# Side-chain substitutions in a minibinder against a phospholipase D-like protein

Target, a phospholipase D-like domain-containing protein from a Bryobacterales bacterium: MSARRQFLQSAVDSRNSVRELLQIIFTAELLSPSRCLWIVSPWLRDVPVLDNTTGSFLSLCPEFPRTEVRLSLVLRELVRHGSQLIIATRPEAANRQVVDHLRGSLDDGDVVYHERAELHAKGIVGDGYSLSGSMNLTFNGVDRLTEMLDFQTERGAVEQLRLSFRREYGGRI

Starting minibinder, 67 residues: MKKSRLERGFEILKDHQLKKRESGSGSGLSVEEVIEIFLDILDATEDNDDIDDLKALFEEFLERRNR

Backbone model:
């Protein structure tokens, strides 16, 4: 039975729930990479998303530093492990800088990047899950802003969103 | 310092996935299954970081999903 879960973050005391959720998602992706991973976020910054200060992730990702590991490095590792990465953001130079940094050593076509003045459906979508809602992948969005997020593994709902993102942004199935 | 429940779970599930890959099985855990197991375990173990208890819980959740 698929699960649906809602995560609510407030500026007062909720940053761990969103940050922890992102840690879980990216840890799971490293363990079992999606064939295609969509990230649709109006604003994107190279935020820390895994804590490798103890070195726990070195057994799978020996190139990770013993620090907090930032989004660009995690995404690069996912692509190296076979994921196609599809990113859509607003047309802002700071967003492009994160994507350019991410692409630095990867083959063309493994990272597909789109810019859109308006983004209607937002979130992170992998092979069998979606995370949707009002989140931005920025320092403030992860730690400080009030957010409401919906995590979904119900096959019908996930497939509808995957098809919508594929139609809009491309991607392998 | 002490490894988090997430880090301990990563190691347990990595070993599970490695064993499945070595056996040639394509039946390792999917990404959504890994996420669900983490979410269930973190709900169930809030402050418990005993490695044997965590390993038993991971094995229990894995068994439920393989039924």
């Amino acid at each position: 039975m698929s699960a649906r879960r809602q995560f609510l973050q407030s500026a007062v005391d909720s940053r761990n729930s969103v940050r922890e959720l992102l840690q879980i998602i990216f840890t799971a992706e490293l363990l079992s990479p999606s064939r295609c991973l969509w990230i649709v976020s109006p604003w994107l910054r190279d935020v820390p998303v895994l804590d490798n200060t103890t070195g726990s992730f070195l057994s799978l990702c020996p190139e990770f530093p013993r620090t907090e590991v930032r989004l660009s490095l995690v995404l690069r590792e996912l692509v190296r492990h076979g994921s196609q990465l599809i990113i859509a953001t607003r047309p802002e130079a700071a967003n492009r800088q994160v994507v350019d940094h991410l692409r630095g050593s990867l083959d063309d076509g493994d990272v597909v990047y789109h810019e859109r003045a308006e983004l209607h459906a937002k979130g992170i979508v992998g092979d069998g899950y979606s995370l949707s809602g009002s989140m931005n992948l920025t320092f403030n969005g992860v730690d400080r802003l009030t957010e409401m997020l919906d995590f979904q593994t119900e096959r019908g709902a996930v497939e509808q969103l995957r098809l919508s993102f594929r139609r809009e942004y491309g991607g392998r199935i | 310092m002490k490894k988090s429940r997430l880090e301990r779970g990563f190691e347990i599930l990595k070993d599970h996935q490695l064993k499945k890959r070595e056996s040639g099985s394509g039946s390792g855990l999917s990404v959504e299954e890994v996420i669900e197991i983490f979410l269930d375990i973190l709900d169930a173990t809030e402050d418990n970081d005993d490695i044997d208890d965590l390993k038993a819980l991971f094995e229990e959740f894995l068994e439920r999903r393989n039924r």

The site centers on a helical stretch of the target that includes Ile24, Thr27, Ala28 and Leu31. The binder's first helix lies between this stretch and target Thr54 to Leu60. Its second helix reaches across to strands bearing target Arg5, Tyr129 and Phe151.

All structures and binding effects here are computed from predicted interfaces, not measured. Each round makes substitutions in the binder and compares the result with the parent sequence, the best design up to that point.

## 1. Val34 to Arg and Ile35 to Met

This pair is predicted to weaken binding greatly, and the variant cannot be placed reliably on the target. In the parent, Val34 rests on target Ala28, while Ile35 nestles among target Ile24, Ile25, Ala28, Tyr129 and Phe151. A long, charged arginine probably suits this nonpolar patch poorly, and flexible methionine may fill it less snugly than isoleucine.

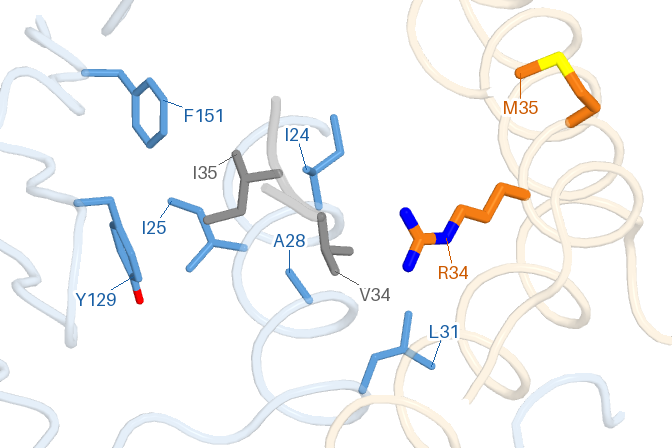
Val34 to Arg and Ile35 to Met, overlaid on the parent pose near target Ile24, Ala28 and Tyr129, with old side chains gray, new ones orange and target residues blue. Dashes in these pictures mark polar contacts in a single prediction; the description keeps to bonds found in a majority of the models.

## 2. Gly28 to Glu and Glu32 to Ala

Predicted affinity is essentially unchanged, and the parent sequence stays. Binder position 28 lies in a loop and makes no lasting target contact as either residue. Ala32 touches target Gly128 just as the glutamate does, suggesting that this contact needs no charge.

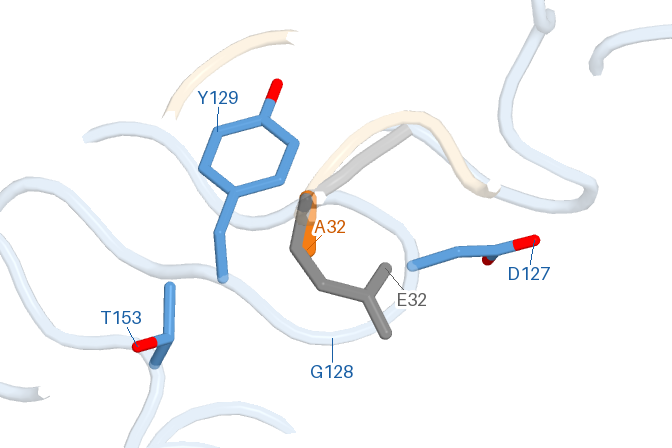
Glu32 to Ala beside target Asp127, Gly128 and Tyr129.

## 3. Leu13 to Asp and Leu39 to Tyr

The variant scores far below the parent and has no dependable modelled position. The parent's Leu13 covers target Leu31, and its Leu39 lies against target Arg5 and Phe151. Aspartate would bring charge to a hydrophobic contact, while tyrosine may be too bulky for the space the leucine occupies.

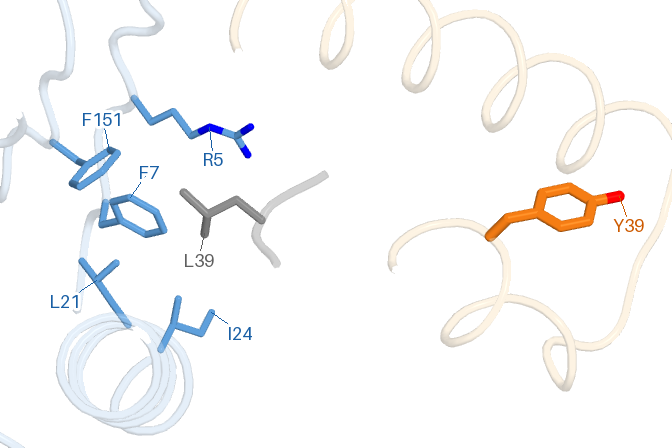
Leu39 to Tyr, overlaid on the parent pose near target Arg5, Phe7 and Phe151.

## 4. Glu7 to Leu and Phe10 to Ala

The result is expected to be a weaker binder. The Phe10 ring spans target Thr27, Leu31, Ser56, Phe57 and Leu60, whereas alanine only grazes Thr27 and Leu31. Leu7 reaches target Ser56 and Phe57 but gives up the glutamate's hydrogen bonds to Thr54 and Ser56. The space vacated by the ring is a likely cost, although the two effects are not separated.

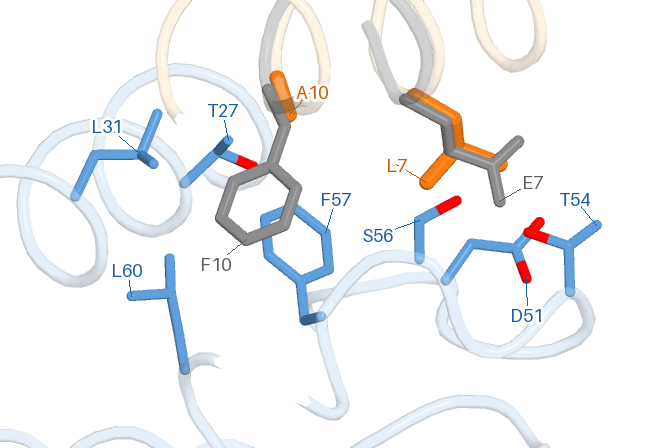
Glu7 to Leu and Phe10 to Ala near target Thr27, Leu31, Ser56 and Phe57.

## 5. Phe10 to Glu and Glu11 to Gln

These substitutions are computed to be strongly unfavorable, leaving the binding mode uncertain. The parent's Glu11 only brushes target Ser56, and glutamine is a conservative replacement. The likelier problem is a carboxylate in the largely hydrophobic pocket that Phe10 fills.

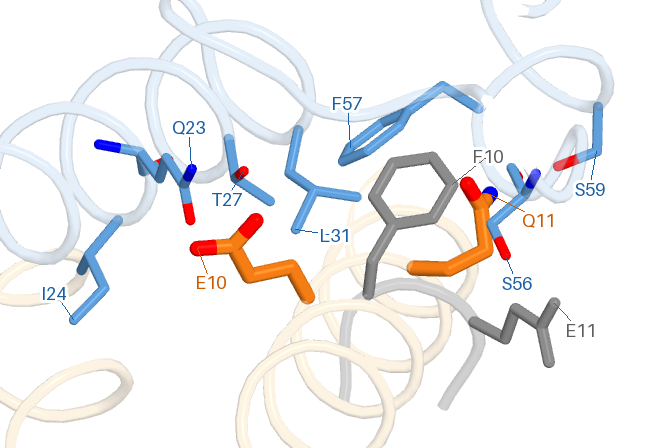
Phe10 to Glu and Glu11 to Gln, overlaid on the parent pose near target Leu31, Ser56 and Phe57.

## 6. Phe10 to Tyr and Lys14 to Tyr

Predicted affinity is higher, and this variant becomes the parent sequence. Tyr10 keeps the phenylalanine's contacts and adds hydrogen bonds to target Ser59 and the Leu60 backbone. Tyr14 retains the lysine's contacts with target Leu31 and Ser59, extends to Leu60 and hydrogen-bonds to the Ser59 backbone. Tyrosine plausibly suits both positions because its ring covers nonpolar surface while its hydroxyl meets the polar rim.

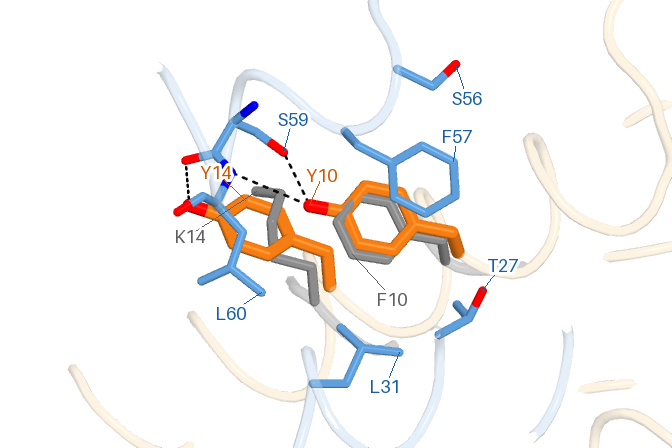
Phe10 to Tyr and Lys14 to Tyr near target Leu31, Phe57, Ser59 and Leu60.

## 7. Phe38 to Ile and Asp49 to Asn

Binding is predicted to weaken sharply, with no trustworthy placement of the binder. In the parent, Phe38 lies over target Ile24 and Thr27, while Asp49 sits in a loop without a persistent target contact. The shorter, branched isoleucine is the more likely cause, since it offers less surface than the ring.

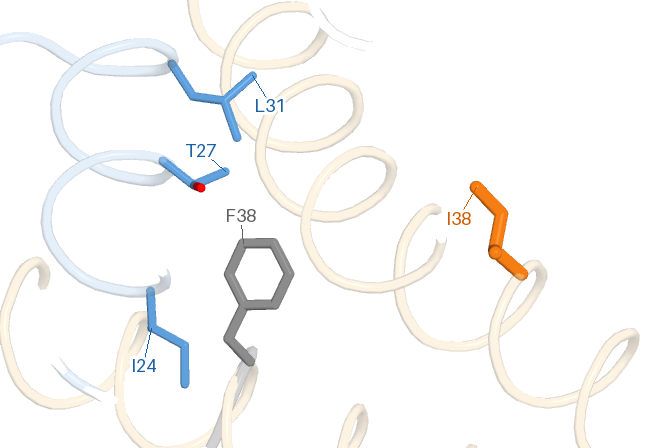
Phe38 to Ile, overlaid on the parent pose near target Ile24, Thr27 and Leu31.

## 8. Lys3 to Thr and Tyr10 to Thr

This variant scores below the parent. Thr10 still meets target Thr27 and Phe57 but loses Leu31, Ser56, Leu60 and the tyrosine's hydrogen bonds. Thr3 leaves target Thr54 and only skims Asp51. As in round 4, a small side chain at binder position 10 appears to leave the pocket underfilled.

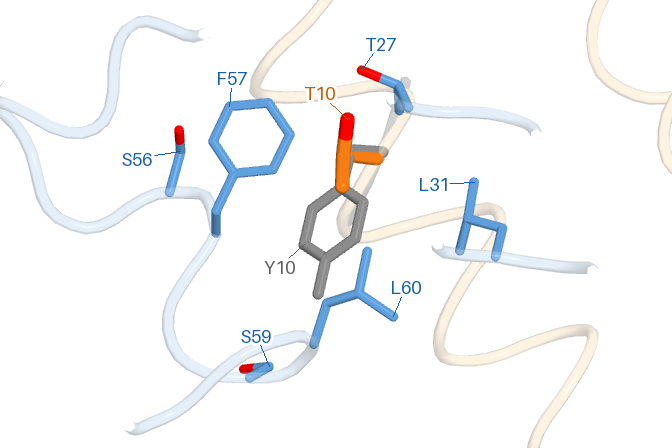
Tyr10 to Thr near target Thr27, Leu31, Phe57 and Leu60.

## 9. Glu7 to Thr and Glu32 to Ala

The pair is computed to be roughly neutral and is not carried forward. Thr7 lacks the glutamate's hydrogen bonds to target Thr54 and Ser56 and touches that region only lightly. Ala32 keeps target Gly128 but loses Thr153. Neither glutamate seems essential, perhaps because exposed polar groups interact about as well with water.

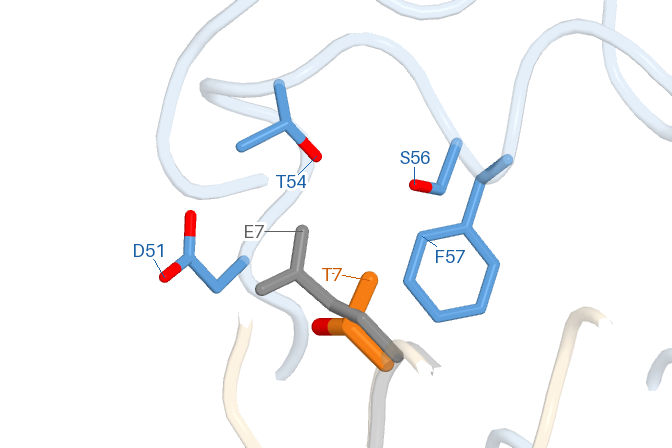
Glu7 to Thr near target Asp51, Thr54, Ser56 and Phe57.

## 10. Leu6 to Arg and Glu11 to Asn

A much weaker binder is expected, and its position on the target is unresolved. The parent's Leu6 sits against target Gln23 and Ile24, and its Glu11 hydrogen-bonds to target Ser56. Arginine may disrupt the nonpolar contact, and the shorter asparagine may fall short of the serine.

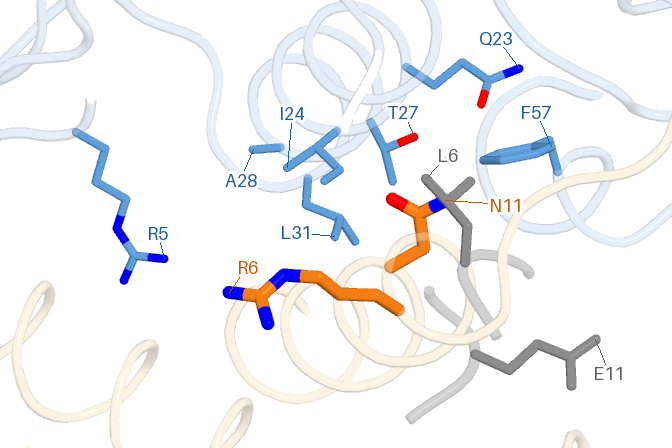
Leu6 to Arg and Glu11 to Asn, overlaid on the parent pose near target Gln23, Ile24 and Phe57.

## 11. Lys3 to Phe and Leu13 to Ala

Predicted affinity is far lower. Phe3 trades the lysine's contact with target Thr54 for Arg19, Gln23 and Asp51, while Ala13 scarcely reaches target Leu31. Hydrogen bonds from binder Tyr10 to target Ser59 and from binder Glu11 to target Ser56 also disappear. The first helix may shift, with the new contacts failing to make up for the lost ones.

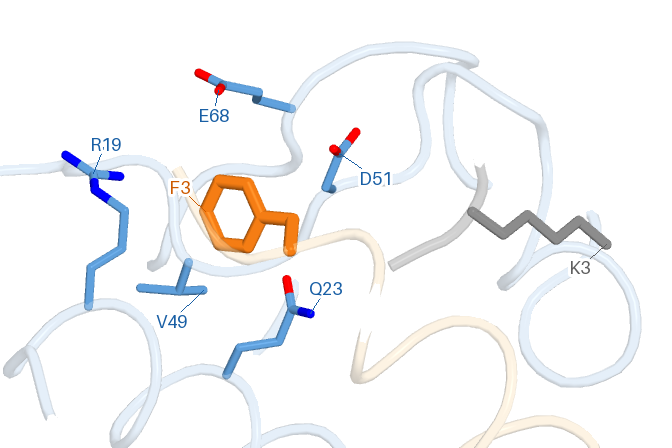
Lys3 to Phe near target Arg19, Gln23 and Asp51, with the parent binder overlaid on the new pose.

## 12. Glu7 to Thr and Val34 to Leu

These substitutions are predicted to strengthen binding, and both enter the parent sequence. Leu34 keeps the valine's contact with target Ala28 and also reaches Leu31. Thr7 again gives up the hydrogen bonds to target Thr54 and Ser56, and both binder tyrosines lose their bonds to the target backbone. Because Thr7 belongs to a neutral pair in round 9, fuller hydrophobic packing by Leu34 is the likelier explanation, though it is never tested alone.

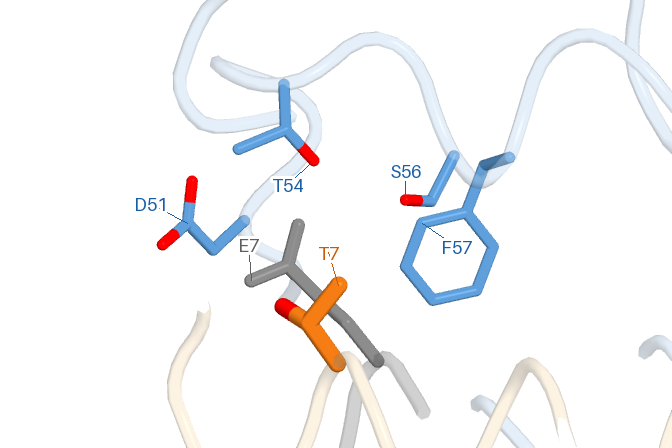
Glu7 to Thr beside target Asp51, Thr54 and Ser56.

## 13. Glu32 to Ala and Phe38 to Ile

The combination is computed to be highly unfavorable. Ala32 loses target Thr153, and Ile38 keeps target Ile24 but loses Thr27. Binder Ile35 and Leu39 also come away from target Ile24. Ala32 is tolerated in rounds 2 and 9, whereas Ile38 recurs from round 7, suggesting that the Phe38 ring helps seat the second helix.

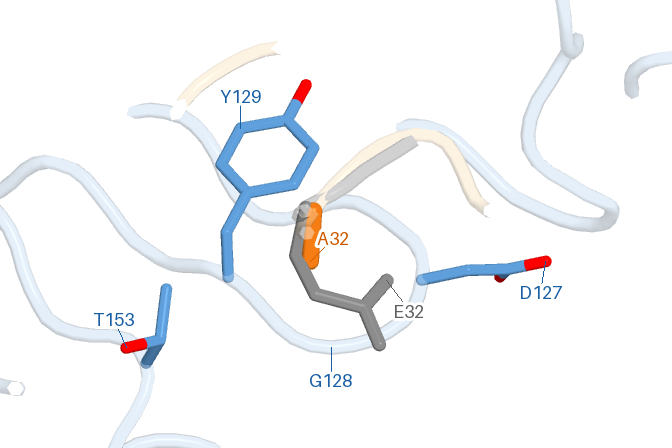
Glu32 to Ala near target Gly128, Tyr129 and Thr153.

## 14. Tyr14 to Phe and Leu39 to Glu

The design scores well below the parent and yields no reliable complex. Phe14 preserves the ring that meets target Leu31, Ser59 and Leu60, removing only a hydroxyl. Glu39 is the more drastic change: despite target Arg5 nearby, its charge probably fits poorly where leucine contacts target Phe7, Ile24 and Phe151.

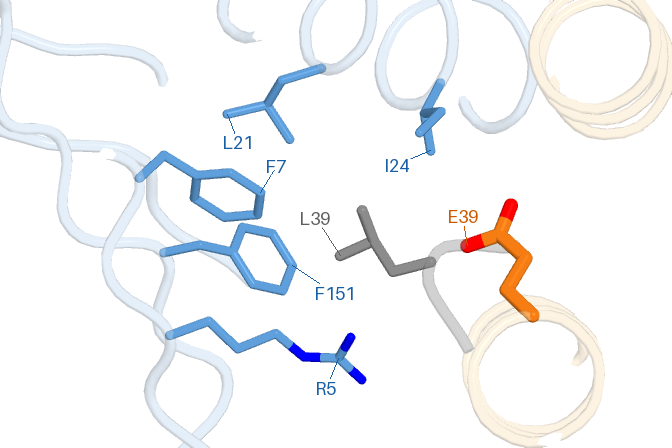
Leu39 to Glu, overlaid on the parent pose near target Arg5, Phe7, Ile24 and Phe151.

## 15. Tyr14 to Ile and Val31 to His

This variant is expected to be a far weaker binder. Ile14 keeps target Leu31 and Leu60 but exchanges Ser59 for Phe57. His31 retains most of the valine's contacts, including target Ala28 and Tyr129, and adds hydrogen bonds to target Glu29, Ser34 and the Ser32 backbone. Meanwhile, binder Tyr10 moves off target Leu31 and Ser56, so disturbed packing may outweigh the new bonds.

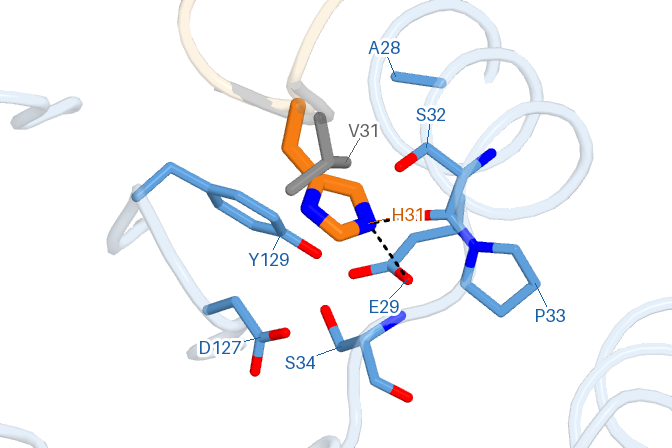
Val31 to His near target Ala28, Glu29, Ser32, Ser34 and Tyr129.

## 16. Glu32 to Ala and Thr45 to Ala

The pair is computed to be favorable and gives the new parent sequence. The contacts do not explain the gain: Ala32 keeps target Gly128 but loses Thr153, binder position 45 has no stable target contact before or after, and binder Tyr10 loses its hydrogen bond to target Ser59. Alanine favors helices and may stabilize the second helix, where both substitutions lie.

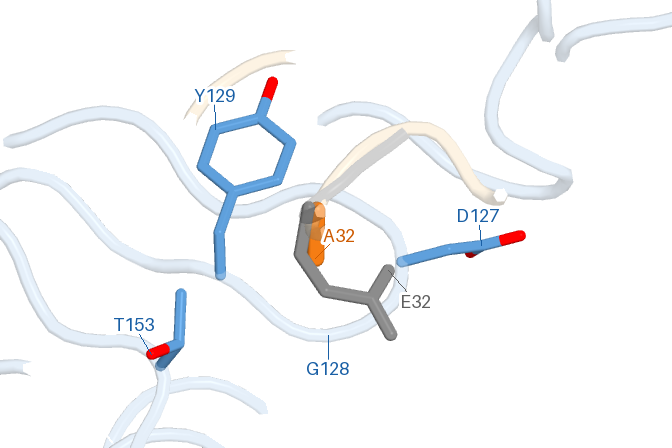
Glu32 to Ala alongside target Asp127, Gly128 and Thr153.

## 17. Arg8 to Val and Ile51 to Pro

Predicted affinity is lower, although neither position consistently touches the target before or after. Elsewhere, the binder tyrosines regain hydrogen bonds to target Ser59, but binder Leu13 loses target Leu31 and binder Leu39 loses target Ile24. The effect is probably indirect, as valine in the first helix and proline in the third both favor helical structure less than the residues they replace.

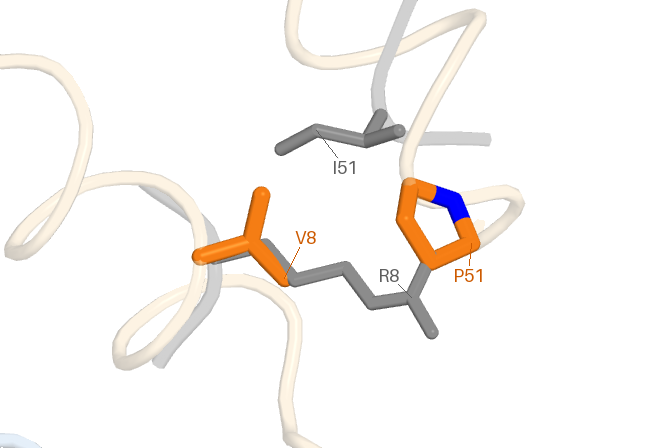
Arg8 to Val and Ile51 to Pro, with no target residue near enough to be drawn.

## 18. Leu29 to Phe and Glu36 to Leu

These substitutions are predicted to weaken binding substantially. Phe29, in a binder loop, forms a backbone hydrogen bond to target Ser32, which the leucine only brushes. Leu36 still touches target Thr153, but the hydrogen bonds from this position to Thr153 and target Arg5 are gone. Binder Leu13 also loses target Leu31. This edge of the site may prefer a polar partner, though either substitution could be responsible.

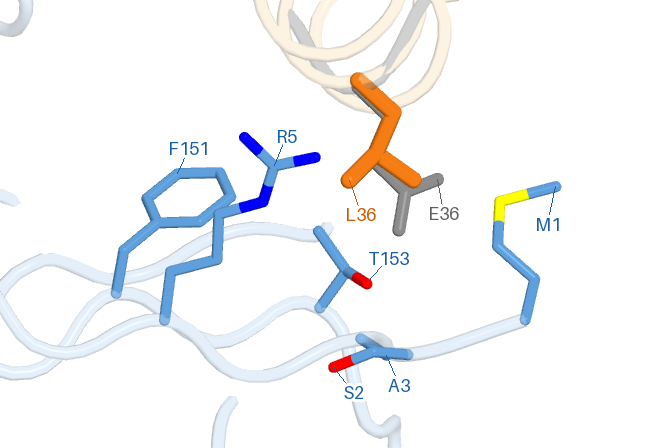
Glu36 to Leu near target Arg5, Phe151 and Thr153.

## The resulting design

The best design overall comes from round 16: MKKSRLTRGYEILYDHQLKKRESGSGSGLSVAELIEIFLDILDAAEDNDDIDDLKALFEEFLERRNR

It carries Glu7 to Thr, Phe10 to Tyr, Lys14 to Tyr, Glu32 to Ala, Val34 to Leu and Thr45 to Ala. Its interface is modelled with confidence, and its predicted affinity is far higher than that of the starting design.

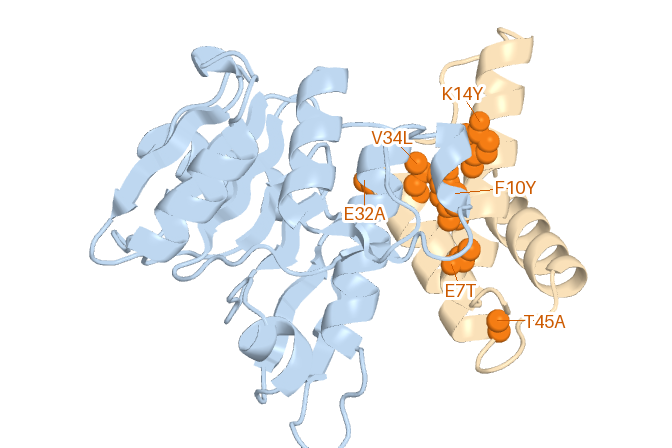
The whole final complex, with the target pale blue, the binder pale orange and side chains that differ from the start as orange spheres.

## What this target wants from a binder

The predictions favor continuous hydrophobic cover over target Ile24, Thr27, Ala28 and Leu31, although paired substitutions make each position's share an inference. On the binder's first helix, this means a large aromatic residue at 10, reaching target Phe57 and Leu60, with tyrosine beside it at 14 and leucines at 6 and 13. The tyrosines' hydrogen bonds come and go, so their rings probably matter more.

On the second helix, the favored residues are valine at 31, leucine at 34, isoleucine at 35, phenylalanine at 38 and leucine at 39. At the edge, the best design keeps hydrogen bonds from binder Glu11 and Glu36 and a salt bridge from binder Asp40 to target Arg5, while binder positions 7 and 32 accept small side chains.

The predictions argue against charge at binder positions 6, 10, 13, 34 and 39, smaller side chains at 10, 13 and 38, and extra hydrogen bonds gained at the expense of packing. They also suggest avoiding helix-disrupting residues, even away from the interface.